# Substitutions in a nanobody directed at a Streptomyces cyclase

Target, a cyclase from Streptomyces: MRHVVLHALADGLAPAEVYRRISDFRRYPEYSDTFREVRVEPPLPDGSTVSDWTVEFRGGLMRWRERDTYAPETFSLAFEQLSGDFQSFEGSWRCEPHGGGTLVVFTAAFDLGIPSLAEILDPVAESTVRTNIARVLRGLADAEVIDERATAARG

Starting nanobody, numbered sequentially: QVQLQESGGGLVQPGGSLRLSCAASGFTFSDYAMNWVRQAPGEGREWVSSIWPPDDETYYADSVKGRFTIARDNVKNTLYLLMDSLKSDDTAVYYCARLDLKGFGFSSIKVSWGQGTQVTVSS

All structures and binding outcomes here were predicted computationally, and none was measured.

## 1. Glu57Asp

The binder's Glu57, in CDR2, formed a salt bridge with target Arg58. Shortening it to aspartate did not appreciably move predicted binding, and the starting design remained the current lead. The bridge persisted, suggesting that either acid could reach the arginine.

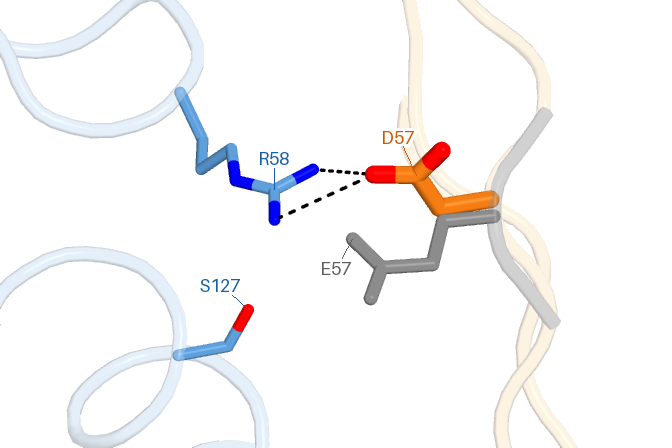
Glu57Asp, with the old side chain gray, the new one orange and target Arg58 and Ser127 blue. The close-ups each come from a single predicted structure, whose polar contacts are dashed; the discussion ignores those that don't recur across predictions.

## 2. Pro53Asp+Glu57Asp

Pro53, also in CDR2, hydrogen-bonded through its backbone to target Arg58, the partner of Glu57. Per the model, the pair probably left recognition intact, and it was not adopted. Both Arg58 interactions survived, although binder Gly105 lost a backbone hydrogen bond to target Asp85.

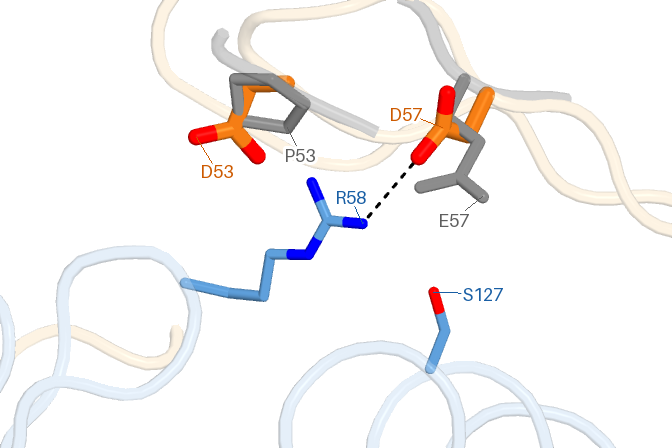
Pro53Asp+Glu57Asp beside target Arg58 and Ser127.

## 3. Tyr59Ser+Ser107Tyr

Tyr59 in CDR2 hydrogen-bonded to target Arg58 and lay against Pro123 and Val124, while Ser107 in CDR3 grazed target Ile114. With both swapped, the nanobody ended up a weaker predicted binder. It could not be placed reliably, so the loss of Tyr59's ring was only a possible cause.

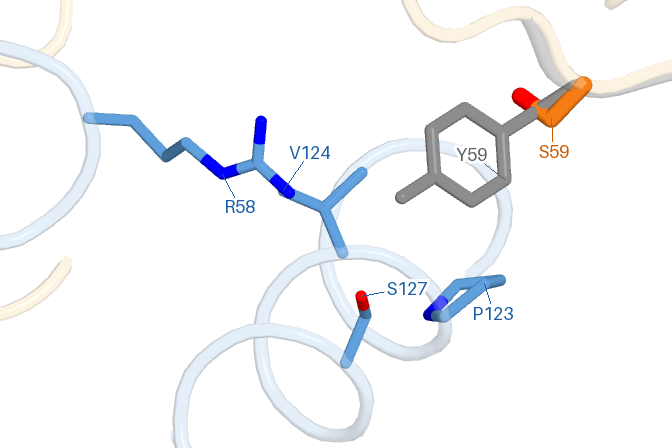
Tyr59Ser overlaid on the earlier pose, near target Arg58, Pro123 and Val124.

## 4. Leu101Glu+Phe104Ile+Ile109Val

In CDR3, Leu101 contacted target Phe57, Phe104 met target Leu61 and Arg63, and Ile109 rested on target Leu117 and Leu121. This form was predicted to perform worse than the current lead. Its pose was uncertain, but adding a charge and trimming two side chains plausibly weakened hydrophobic packing.

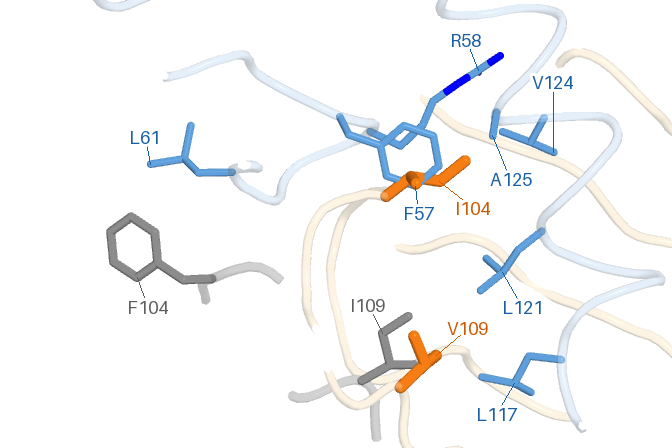
Phe104Ile+Ile109Val overlaid on the earlier pose, near target Leu61, Leu117 and Leu121.

## 5. Asn35Leu

Asn35 in CDR1 only brushed Ile120, on a target helix. The variant's predicted affinity was far higher, and it became the current lead. Leu35 packed against Ile120, probably matching that nonpolar side chain better than an amide had. The gain came even though binder Tyr59 lost its hydrogen bond to target Arg58.

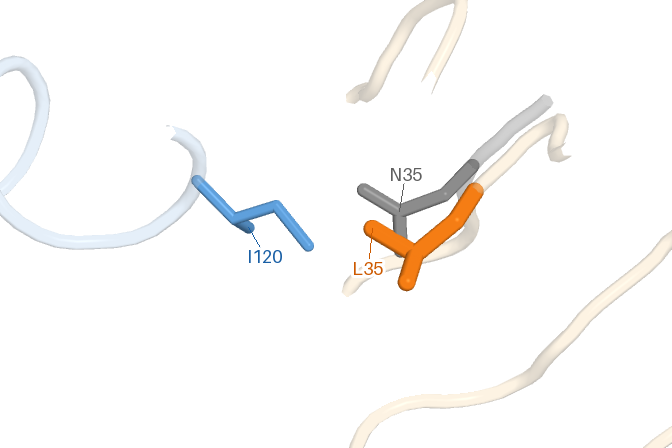
Asn35Leu beside target Ile120.

## 6. Phe104Tyr

The binder's Phe104 lay against target Leu61 and Arg63. Tyrosine left modelled binding about as tight and was not retained. It kept both contacts, so the hydroxyl apparently added little.

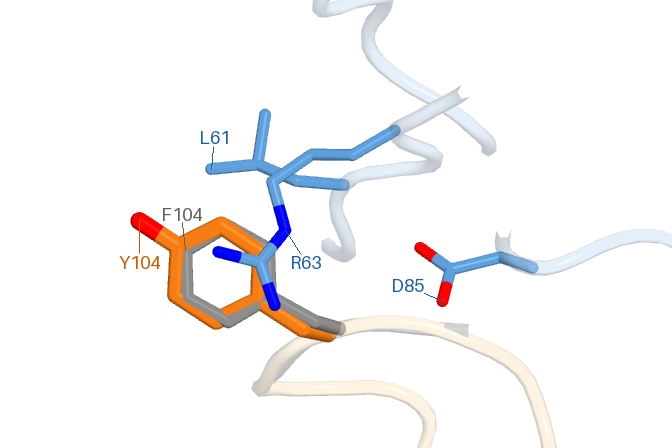
Phe104Tyr with target Leu61, Arg63 and Asp85.

## 7. Trp52Phe+Pro54Asp

In CDR2, Trp52 covered target Arg58, Leu121 and Val124, whereas Pro54 had no stable contact. The pair impaired predicted binding. Phe52 kept Arg58 and Val124 but lost Leu121, Asp54 found no partner, and binder Leu101 parted from target Phe57. The smaller ring, the loss of proline's rigidity or the new charge could have been responsible.

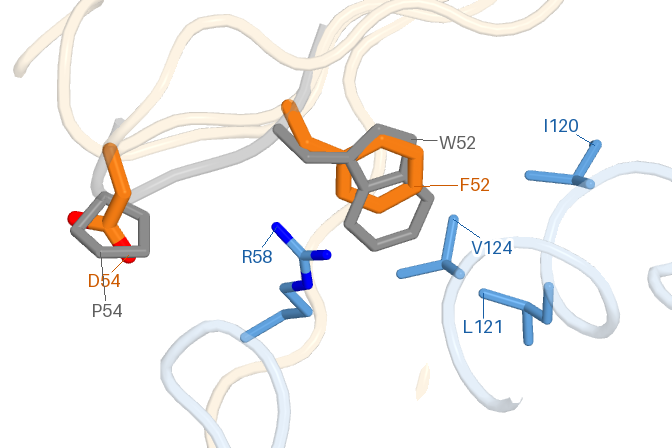
Trp52Phe+Pro54Asp with target Arg58, Leu121 and Val124.

## 8. Trp52Phe+Val111Ile

The same Trp52 substitution was next paired with one at CDR3's Val111, which had no lasting target contact. This yielded a stronger predicted binder and was carried forward. Phe52 kept tryptophan's three partners and added target Ile120, while Ile111 grazed target Leu117. Binder Asp55 gained a salt bridge to target Arg58, and binder Leu101 reached target Leu121. The contrast with step 7 suggested that the accompanying substitution mattered, although phenylalanine's own effect was never isolated.

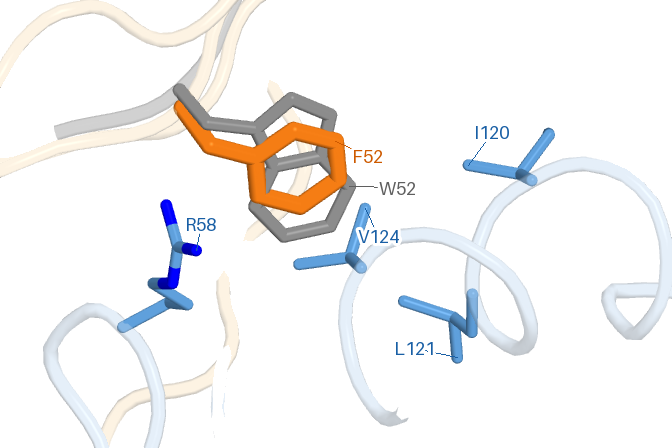
Trp52Phe with target Arg58, Ile120, Leu121 and Val124.

## 9. Leu101Arg+Phe106Tyr

Both CDR3 residues touched target Phe57 and Leu121, and Phe106 also met target Met62, Leu112 and Ile114. In the prediction, this form performed far worse than the current lead. Arg101 held no stable contact, Tyr106 lost Phe57 and Ile114, and the backbone hydrogen bonds from binder Gly103 and Gly105 to target Leu61 disappeared. Added charge and polarity probably suited this hydrophobic patch poorly.

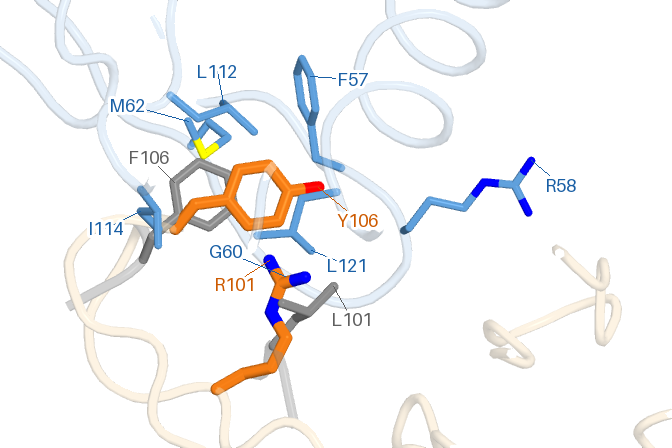
Leu101Arg+Phe106Tyr with target Phe57, Met62, Leu112, Ile114 and Leu121.

## 10. Leu99Glu

Leu99 in CDR3 lightly touched target Ile120 and Leu121. With glutamate, computed affinity was far lower than that of the current lead. No dependable pose emerged, but burying a charge beside nonpolar residues was a plausible cost.

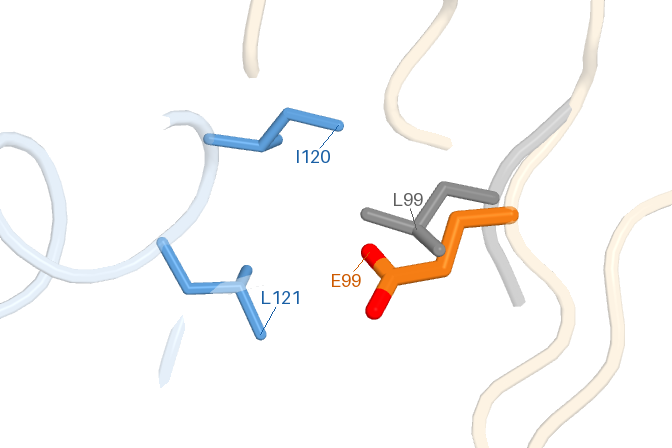
Leu99Glu overlaid on the earlier pose, near target Ile120 and Leu121.

## 11. Leu99Gln

Neutral glutamine then replaced the same leucine beside target Ile120 and Leu121. It left the nanobody predicted to bind far less tightly, again without a reliable pose. Charge alone therefore seemed not to explain step 10. The position probably needed a nonpolar side chain, perhaps partly to support CDR3.

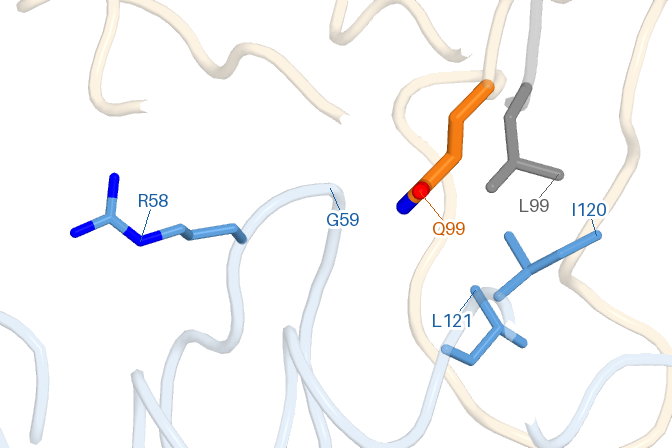
Leu99Gln with target Arg58, Gly59, Ile120 and Leu121.

## 12. Asp31Ser+Ala33Ser+Gly103Val

Asp31 and Ala33 in CDR1 had no steady contacts, while Gly103 in CDR3 shared a backbone hydrogen bond with target Leu61. The combination improved predicted binding and became the current lead. Ser31 and Ser33 brushed target Gly59 and Arg58, respectively, and Val103 had no stable partner.

Elsewhere, binder Pro53 packed against target Arg58, binder Lys102 hydrogen-bonded to the backbone of target Gly59, and binder Ile109 reached target Ile114. Binder Phe52 lost target Leu121. Binder Phe104 left target Leu61 and Arg63 for the hydrophobic patch previously held by binder Phe106. This rearrangement may have explained the gain, but no single substitution could be credited.

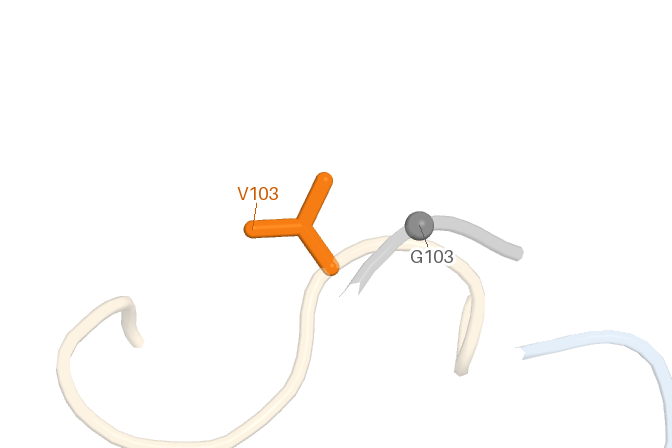
Gly103Val, with no target residue near enough to be drawn.

## 13. Tyr59Leu+Leu101Tyr+Gly105Leu

The binder's Tyr59 rested on target Pro123 and Val124, its Leu101 met target Phe57 and Leu121, and its Gly105 grazed target Asp85. Per the model, these substitutions greatly impaired recognition. Leu59 met target Ser127, Tyr101 met target Arg58, and Leu105 had no steady contact. The whole binder shifted, gaining some contacts but separating its Leu35 from target Ile120. Extra bulk in CDR3, or the loss of Tyr59's ring, may have disfavored the earlier fit.

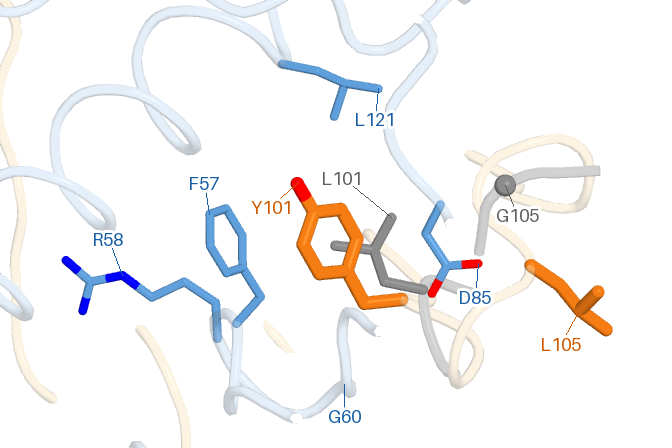
Leu101Tyr+Gly105Leu with target Phe57, Arg58, Asp85 and Leu121.

## 14. Ser31Arg+Phe52Leu+Leu101Asp

On the binder, Ser31 skimmed target Gly59, Phe52 contacted target Arg58 and Val124, and Leu101 spanned target Phe57 and Leu121. Replacing all three gave a far weaker predicted binder. Its placement was uncertain, although the loss echoed the other variants carrying a charge at position 101.

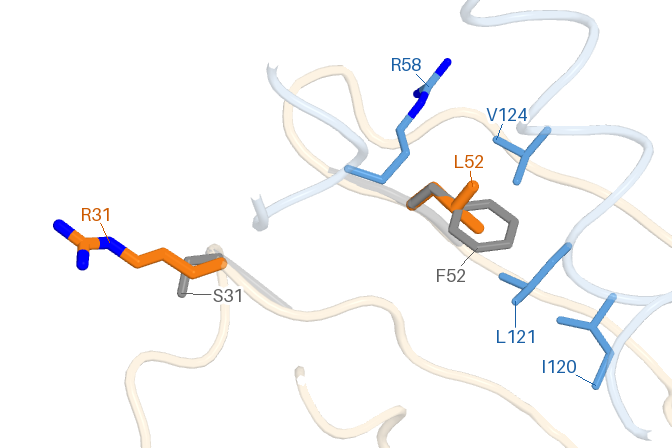
Ser31Arg+Phe52Leu overlaid on the earlier pose, near target Arg58 and Val124.

## 15. Lys102Pro+Phe106Leu+Ile109Lys

In CDR3, Lys102 bonded to the backbone of target Gly59, Phe106 now lacked a stable contact, and Ile109 lay against target Ile114 and Leu117. This form was predicted to perform far worse than the current lead. No trustworthy pose showed why, but proline could not supply lysine's hydrogen bond, and Lys109 brought charge to a nonpolar site.

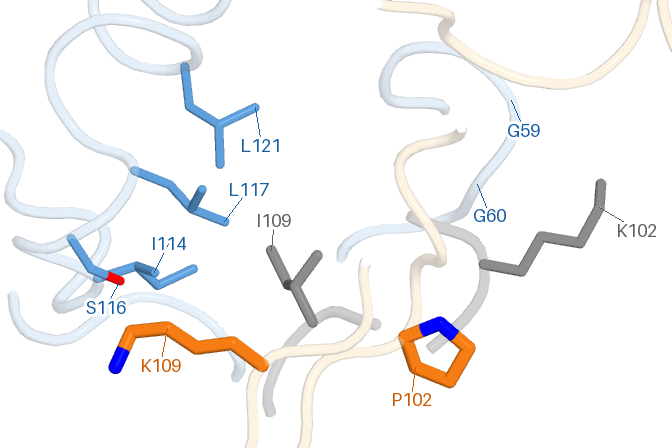
Lys102Pro+Ile109Lys overlaid on the earlier pose, near target Gly59, Ile114 and Leu117.

## What the predictions favored

The best design came from step 12 and carried Asp31Ser+Ala33Ser+Asn35Leu+Trp52Phe+Gly103Val+Val111Ile. It was predicted to bind far better than the starting nanobody, with a confidently modelled interface.

Final sequence: QVQLQESGGGLVQPGGSLRLSCAASGFTFSSYSMLWVRQAPGEGREWVSSIFPPDDETYYADSVKGRFTIARDNVKNTLYLLMDSLKSDDTAVYYCARLDLKVFGFSSIKISWGQGTQVTVSS

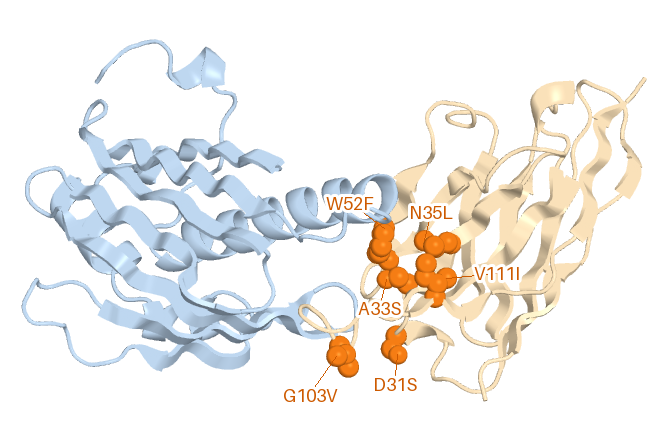
The final complex, with the target pale blue, the binder pale orange and the substituted side chains as orange spheres.

The predictions most clearly favored leucine at binder positions 35 and 99, beside target Ile120, since both positions were tested singly. Hydrophobic contact also came from the binder's aliphatic Leu101 and Ile109 and aromatic Trp47, Phe52, Tyr59 and Phe104. Acidic side chains at binder positions 55 and 57 paired with target Arg58, with either acid serving at 57 in the starting design, and binder Lys102 donated a hydrogen bond to the target backbone.

The predictions disfavored polar or charged replacements for Leu99. Every variant that replaced Tyr59, Leu101 or Ile109 also fared worse, although each carried other substitutions, so the case for preserving those residues was less direct.